Designing a minibinder against Oceanospirillum thiopurine S-methyltransferase

The binder covers a largely helical surface of thiopurine S-methyltransferase from Oceanospirillum. One part displays phenylalanine and tryptophan rings among polar side chains. The other is the C-terminal helix, where a hydrophobic strip runs beside several lysines. All structures and binding effects described here come from computation and have not been measured.

Target sequence: MDKAFWHQRWQEERIGFHRDEVHPALPAYWSYPPHGDSGVVFVPLCGKSNDMVWLAQQGWQVIGVELSAKAIEAFFEAQHLTPVRTEVADHLSCYEAGAYRIYCGDIFHLHRKQLAQVCAVYDRAALVALPEAMRQRYAFHLAQMLSPGVRMLLVSLEHDNPSGPPFSVELEELTWLFGANFEVKILAHLPEDERQVVDVVYQLVRKGKQNLKEVMRKIKSE

Starting binder: MSEREKIEAVISALEKIIKEVDKIGEKAKQKKFSKKELRYNINLAEAIATNAALKGRKLFKKVGSKEKKKIVVKLLEEIIEKLDKIIEEAKQ

In silico complex, binder last:
Amino acid sequence: MDKAFWHQRWQEERIGFHRDEVHPALPAYWSYPPHGDSGVVFVPLCGKSNDMVWLAQQGWQVIGVELSAKAIEAFFEAQHLTPVRTEVADHLSCYEAGAYRIYCGDIFHLHRKQLAQVCAVYDRAALVALPEAMRQRYAFHLAQMLSPGVRMLLVSLEHDNPSGPPFSVELEELTWLFGANFEVKILAHLPEDERQVVDVVYQLVRKGKQNLKEVMRKIKSE
Amino acid sequence: MSEREKIEAVISALEKIIKEVDKIGEKAKQKKFSKKELRYNINLAEAIATNAALKGRKLFKKVGSKEKKKIVVKLLEEIIEKLDKIIEEAKQ
């Protein structure tokens, strides 16, 4: 599947993931105390999400990334904001207004420089929107961009449909994807009967990188 | 899945990673990677192997299997050796 085809299909499915209201996991489980009080949260694959509005209302500066310029423009229009648009690099631009800085482009073109101030991450409808190979790359890319100690609230889905997106991503896969670089903890299971899915809420905490040679030596000696 | 079946899944994952590392090596020899792309792909393969190794380590603490542990260690040694070789050849 070529990159352009997948990006187009993913964008079409992302529009269908939009919620008119804040996801209930966010107010219930977003409990990061204001230590250091930089208050910068990263929202990957953000679309025109109302979750960003809730985060801004709590005092956070919000950094997002979204492939669709149309979705970004619709988001700012709905907030009655006129963003300033700048070019950051080839295939990456930035829209800024109010509490929001939204990069337009592929998340894999975003690097640590753009996210240096981030102290928290909110992932809903991002991980589960990605095919398996892309989930591995995404988890690795996040680890490269985020400093040790950064906390992530991740809302995953569990369901029986073998087709996606959204994909069913369970704890075992989360530990495969993130375990080298994050501590992973389940916070809650939230059934959504209308959709016949279960939202599973996780806290991830970015930890120091594990060394492959050291892990192998530990297996050998134990 | 039983703990023993989970160990087999770790072995299978490491075997897949070896195939991916071989592909990285082939593309590097064909000069189909920039320096940045090569480093990114090496680091990605290492991270995936580390995740599998950590899972294996946890399982071996629960289920003693000397034979399966030796297999996992051998696969990890192979991955490390192949990645080191790709890195060394890229310096030349």

The binder has 92 residues, so every residue numbered above 100 belongs to the target. Its helix 2 crosses Phe140 and Trp176 and, together with helix 3, meets the strip formed by Leu212, Val215, Met216 and Ile219. Each design is made from the baseline, the best binder so far, and its changes are kept only if it improves on that baseline.

We begin with A52R/F60L/D84A. Binder Ala52 rests against Trp176, Phe60 lies on Ile219, and Asp84 forms a salt bridge with Lys213. By prediction, these changes likely leave the binder neither tighter nor looser than the baseline. Arg52 adds a hydrogen bond to the Trp176 backbone and Lys61 pairs with Glu222, while Leu60 only grazes Ile219 and the Lys213 bridge disappears. The gains and losses may cancel.

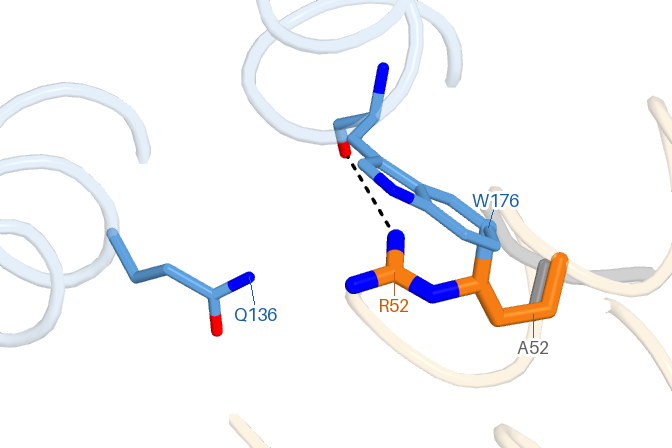
A52R near target Gln136 and Trp176, with the old side chain gray, the new one orange and target residues blue. Dashes in these pictures mark polar contacts in a single prediction; some don't hold up in repeat predictions, and the text doesn't count them.

A47L/A53R enlarges two alanines in helix 2: Ala47 sits against Phe140, and Ala53 lightly brushes Leu212, Val215 and Ile219. The binder is predicted to underperform the baseline by a wide margin. It cannot be placed reliably on the target, so there are no new contacts to inspect. Crowding at either site is plausible.

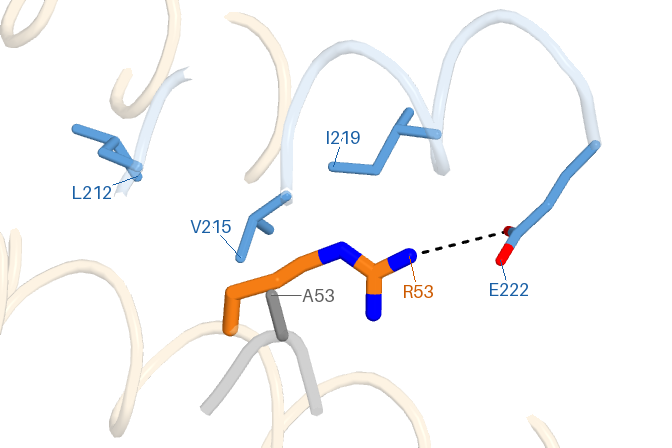
A53R with target Leu212, Val215, Ile219 and Glu222.

A53V/K61N alters the same Ala53 along with Lys61, which just reaches Glu222. This pair is expected to hinder binding severely. Again no dependable complex emerges. Position 53 may lack room even for valine, which also suits a helix less well than alanine, although K61N could contribute.

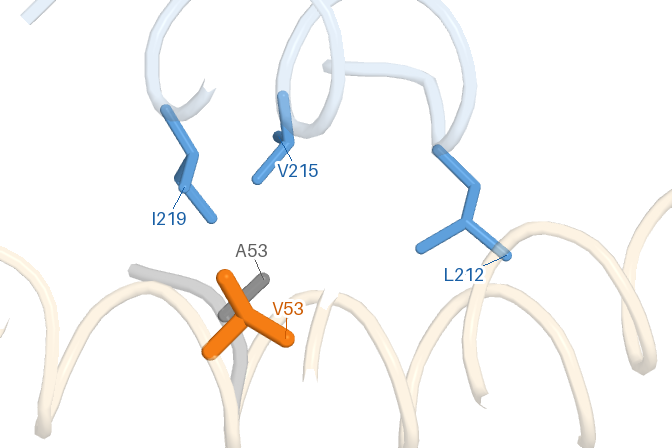
A53V beside target Leu212, Val215 and Ile219.

In L44F/N51R, the original Leu44 touches Phe140, while Asn51 hydrogen-bonds to the backbone of Trp176, Leu177 and Ala180. With this variant, interaction with the target is predicted to be strongly favoured, and it becomes the baseline. Phe44 spreads over Gln136, Arg137 and Phe140. Arg51 lies along Trp176 and Leu177 and bonds to the backbone of Gln136 and Leu177. The ring covers more surface and the long arginine links two target helices, so either could explain the gain.

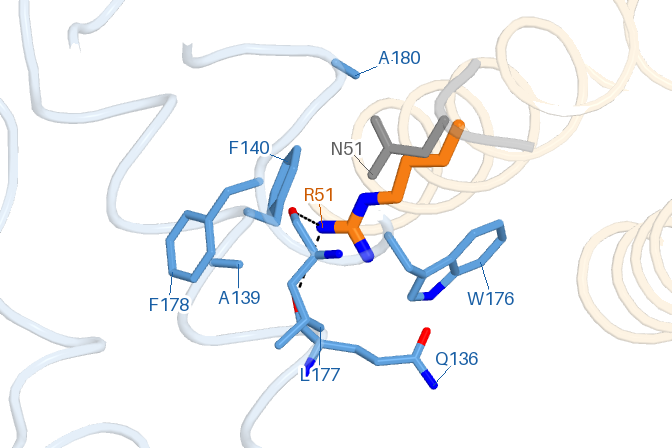
N51R among target Gln136, Phe140, Trp176, Leu177 and Ala180.

E46D/F60L/E77Q changes Glu46, which touches Leu212, Phe60 on Ile219, and Glu77, which meets Met216 and pairs with Lys220. The modelled binder is likely about as tight as the baseline. Asp46 and Gln77 keep their hydrophobic neighbours, but the Lys220 bridge goes and Leu60 hardly reaches Ile219. A new bridge from Lys61 to Glu222 may compensate.

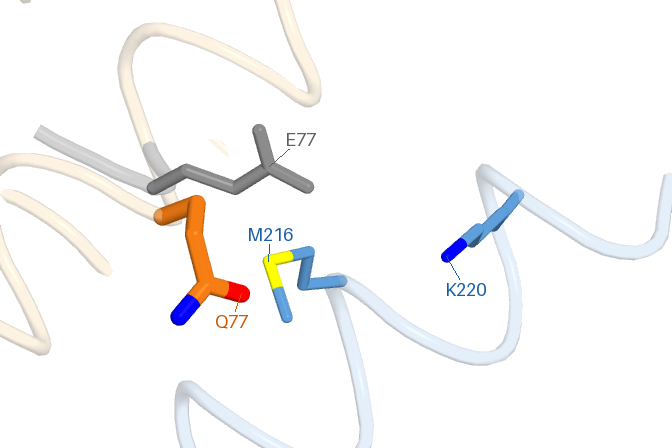
E77Q next to target Met216 and Lys220.

Consider Y40P/L54E/R57F. Tyr40 contacts Phe140 and hydrogen-bonds to His141, Leu54 sits among Ala180, Gln210 and Val215, and Arg57 runs past Lys218 and Ile219 to pair with Glu222. In the calculations this binder falls far short of the baseline and finds no reliable placement. Proline can disturb a helix, glutamate puts charge in a largely nonpolar site, and phenylalanine cannot form a salt bridge. Any of these could be responsible.

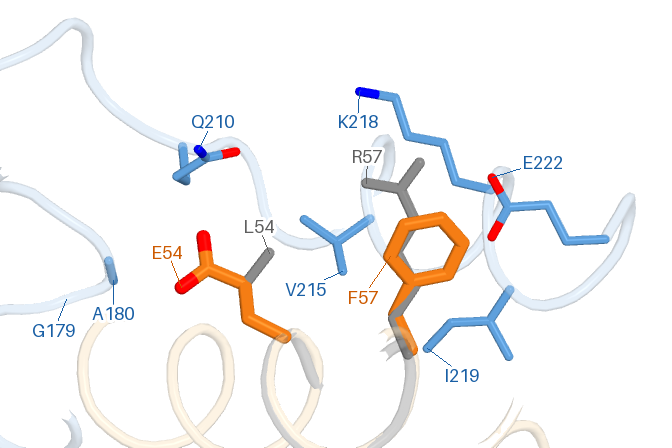
R57F and L54E, overlaid on the baseline's pose, with target Ala180, Gln210, Val215, Lys218, Ile219 and Glu222.

V72A/L76Q acts on helix 3, where Val72 skims Ile219 and Leu76 rests on Met216. The pair is predicted to be roughly binding-neutral. Ala72 has no lasting contact, while Gln76 still lies against Met216. Small gains and losses occur elsewhere, and position 76 appears not to require leucine.

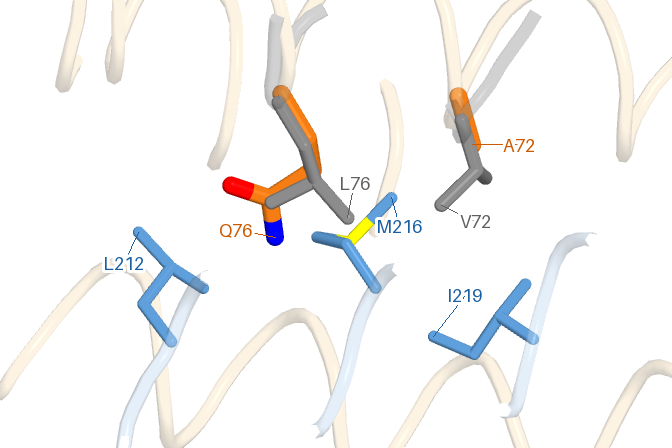
L76Q and V72A facing target Leu212, Met216 and Ile219.

R51M/K61S replaces the arginine bonded to the backbone of Gln136 and Leu177, and the lysine at the edge of Glu222. Here interaction is expected to be disfavoured. Met51 touches Trp176 and Ala180 without hydrogen bonding, and Ser61 makes no stable contact. Since Lys61 was only marginally involved, losing arginine's polar tip is the likelier cause.

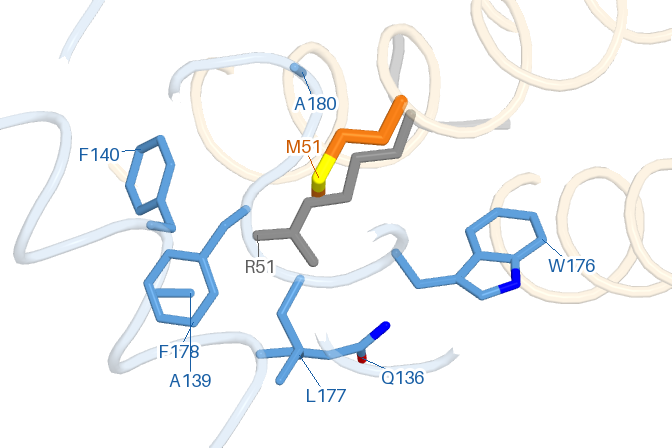
R51M with target Gln136, Trp176, Leu177 and Ala180.

V72L/I80V/D84T changes Val72 near Ile219, Ile80 against Leu212, Lys213 and Met216, and Asp84, the partner of Lys213. These changes likely make the computed binding no tighter and no looser. Leu72 remains peripheral, Val80 keeps only Met216, and Thr84 loses the salt bridge. This end of helix 3 seems tolerant.

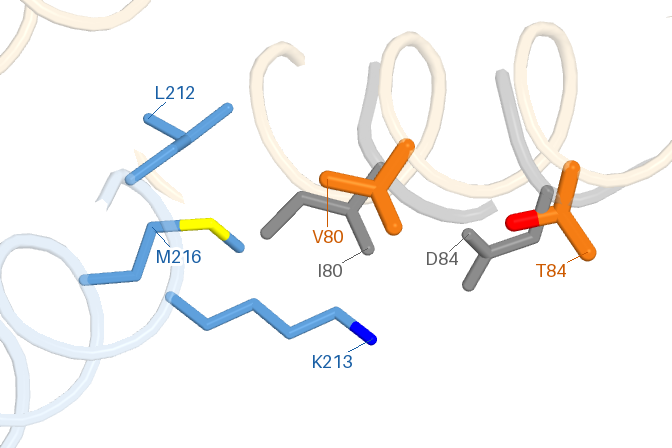
I80V and D84T beside target Leu212, Lys213 and Met216.

In A53G/R57F/F60I, the outgoing residues are Ala53, now against Val215, Arg57, paired with Glu222, and Phe60 on Ile219. The binder is predicted to perform far below the baseline. Gly53 and Ile60 make only faint contact, and Phe57 keeps arginine's neighbours without its salt bridge. Glycine may both leave a gap and loosen the helix, adding to any cost of the lost charge pair.

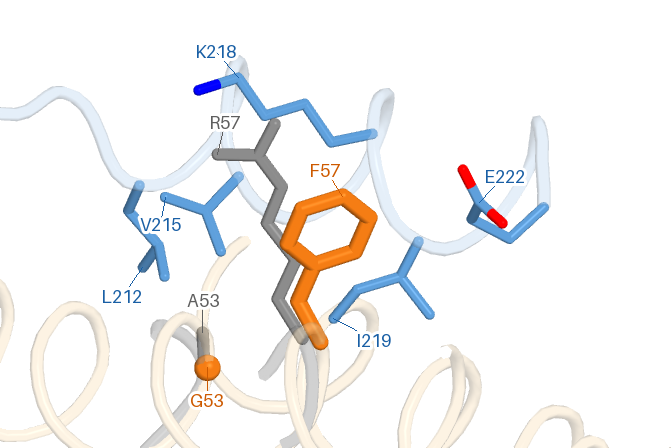
R57F and A53G along target Val215, Lys218, Ile219 and Glu222.

A53G/L76I/E77R removes the same methyl group from beside Val215 and changes Leu76 and Glu77, both on Met216, the latter also paired with Lys220. In the model, this combination greatly hinders binding. Gly53 again scarcely meets the target, Ile76 touches Leu212 and Met216, and Arg77 brings positive charge near Lys220. Repulsion may contribute, but the poor showing of designs with larger or smaller residues at 53 suggests that alanine fits closely.

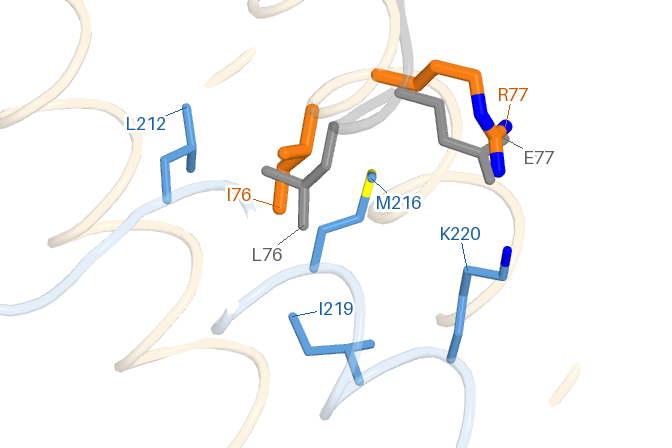
L76I and E77R with target Leu212, Met216 and Lys220.

E46Q/L54Q/R57K changes Glu46 on Leu212, Leu54 among Ala180, Gln210 and Val215, and Arg57 opposite Glu222. Under this variant, interaction is predicted to be heavily disfavoured. No trustworthy arrangement is found, so contacts cannot explain it. As with Y40P/L54E/R57F, position 54 turns polar while Arg57 is replaced, and the two effects cannot be separated.

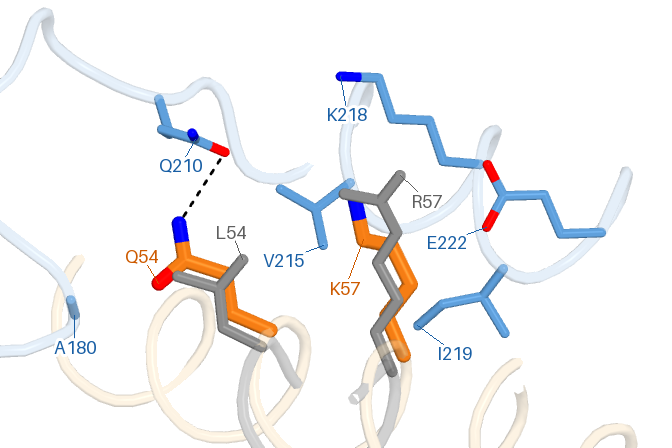
L54Q and R57K near target Ala180, Gln210, Val215 and Glu222.

N43E/A49G/L76A alters Asn43 on Phe140, Ala49 on Leu212 and Leu76 on Met216. The prediction is that this likely makes a tighter binder, and it becomes the baseline. Glu43 keeps Phe140 and hydrogen-bonds to Gln144. Gly49 only brushes Leu212, Ala76 touches Leu212 and Met216, and Glu46 gains a bond to the Leu212 backbone. Glu46 and Thr50 also reach Asn211. The new bonds may help, perhaps with the smaller side chains letting the target settle closer.

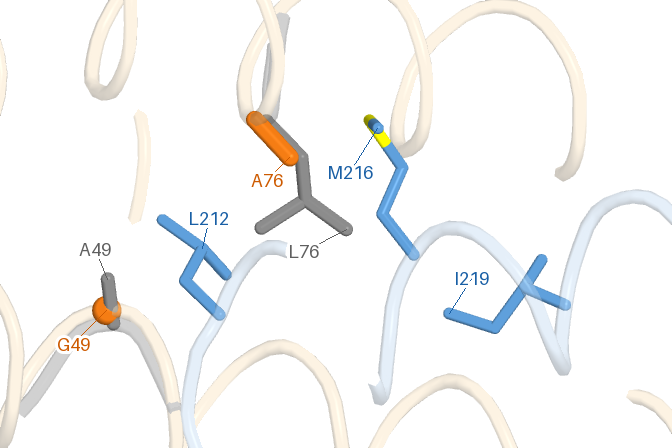
L76A and A49G facing target Leu212, Met216 and Ile219.

For I48V/R51Y, Ile48 starts in slight contact with Gln136 and Trp176, while Arg51 bonds to the Gln136 backbone and lies along Trp176 and Leu177. The modelled binder badly underperforms the baseline. Val48 stays marginal, and Tyr51 hydrogen-bonds to Thr175 and Trp176 but no longer reaches Gln136. Which part of the target position 51 engages may matter more than hydrogen bonding as such.

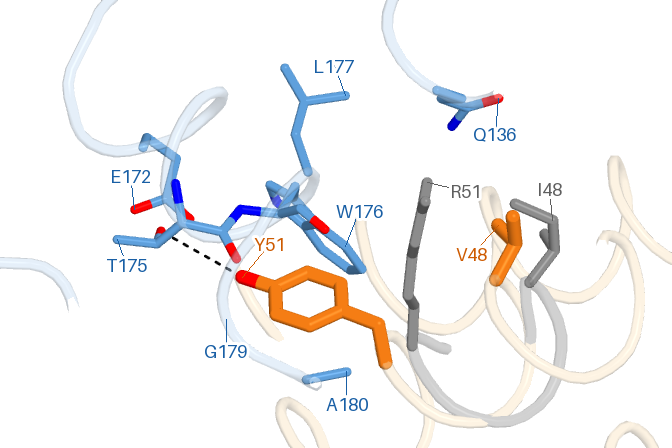
R51Y and I48V with target Gln136, Thr175, Trp176 and Ala180.

R51N/V73M restores asparagine in place of that Gln136-bound arginine and replaces Val73, which touches Met216, Ile219 and Lys220. These changes are expected to hinder binding. Asn51 bonds to the Trp176 backbone, Met73 loses Lys220, and the Glu77 salt bridge also goes. Phe44 is still present, which hints that Arg51 contributed to the earlier gain, though V73M clouds the comparison.

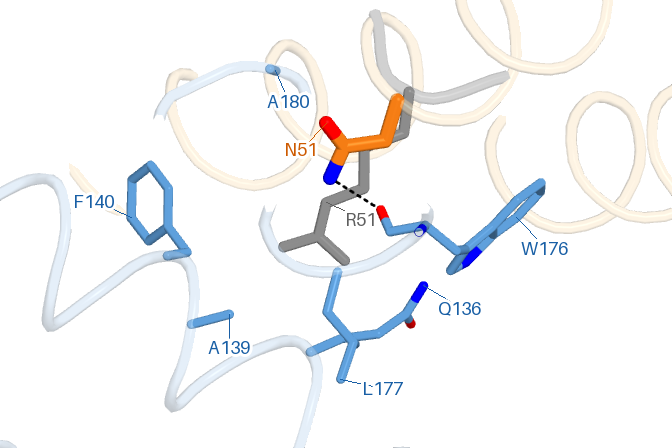
R51N among target Gln136, Phe140, Trp176 and Leu177.

N41E/E46D/A47N involves Asn41, which has no lasting target contact, Glu46 at Asn211 and Leu212, and Ala47 on Phe140. Interaction is predicted to be favoured, and this design becomes the baseline. Glu41 forms a salt bridge with Arg137, Asp46 keeps the bond to the Leu212 backbone, and Asn47 stays on Phe140 while bonding to Asn181. Arg51 also gains a bond to the Gln136 side chain. Better polar matching is the probable reason, with no single change isolated.

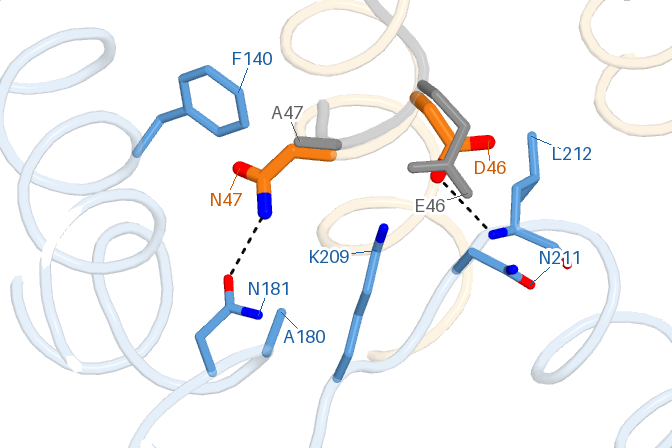
E46D and A47N near target Phe140, Asn181, Asn211 and Leu212.

D46M/G49I/R51N replaces Asp46, bonded to the Leu212 backbone, Gly49, which skims the same residue, and Arg51, bonded to Gln136. As computed, this likely makes the binder looser than the baseline. Met46 and Ile49 both rest against Leu212, but the backbone bonds from positions 46 and 50 vanish. Asn51 bonds to the backbone of Trp176, Gly179 and Ala180. The added hydrophobic contact apparently cannot replace the polar links to Leu212 and Gln136.

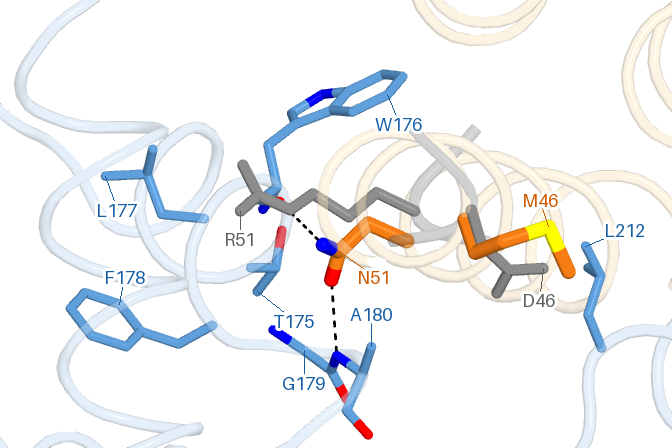
R51N and D46M with target Trp176, Gly179, Ala180 and Leu212.

E41H/D46P/K61V changes Glu41, paired with Arg137, Asp46 at the Leu212 backbone, and Lys61 near Glu222. The binder is predicted to trail the baseline by a long way, and its position on the target is uncertain. Proline within helix 2 is a natural suspect, although losing the charge at 41 may also matter.

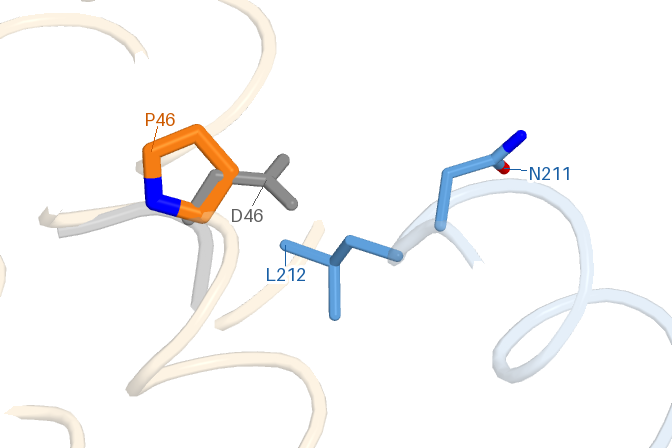
D46P beside target Asn211 and Leu212.

The best design overall combines L44F/N51R, N43E/A49G/L76A and N41E/E46D/A47N. It is predicted to bind far better than the starting binder, with a confidently modelled interface.

Final binder: MSEREKIEAVISALEKIIKEVDKIGEKAKQKKFSKKELRYEIEFADNIGTRAALKGRKLFKKVGSKEKKKIVVKLAEEIIEKLDKIIEEAKQ

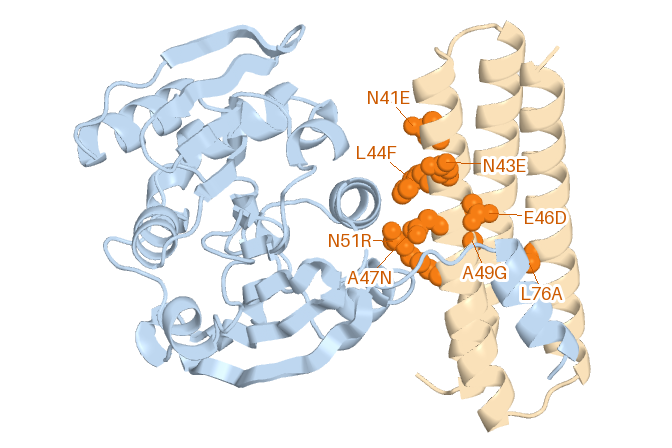
The final complex, with the target pale blue, the binder pale orange and side chains that differ from the start as orange spheres.

The predictions favour a binder whose helix 2 carries most of the interface. Around target Phe140 they favour aromatic residues at binder positions 40 and 44, bordered by polar partners: Glu41 for Arg137, Glu43 for Gln144 and Asn47 for Asn181. At 51 they favour arginine, long enough to lie along Trp176 while bonding to Gln136. Toward the target's C-terminal helix, the preferred pattern is an acidic hydrogen-bond acceptor at 46, alanine at 53, leucine at 54 and arginine at 57 facing Glu222, with room for small residues at 49 and 76. Positions 60, 72, 80 and 84 appear more forgiving.

Because the changes came in groups, these preferences are inferences. With that caution, the predictions argue against proline in helix 2, anything larger or smaller than alanine at 53, a polar residue at 54 combined with the loss of Arg57, and replacements at 51 that give up the link to Gln136.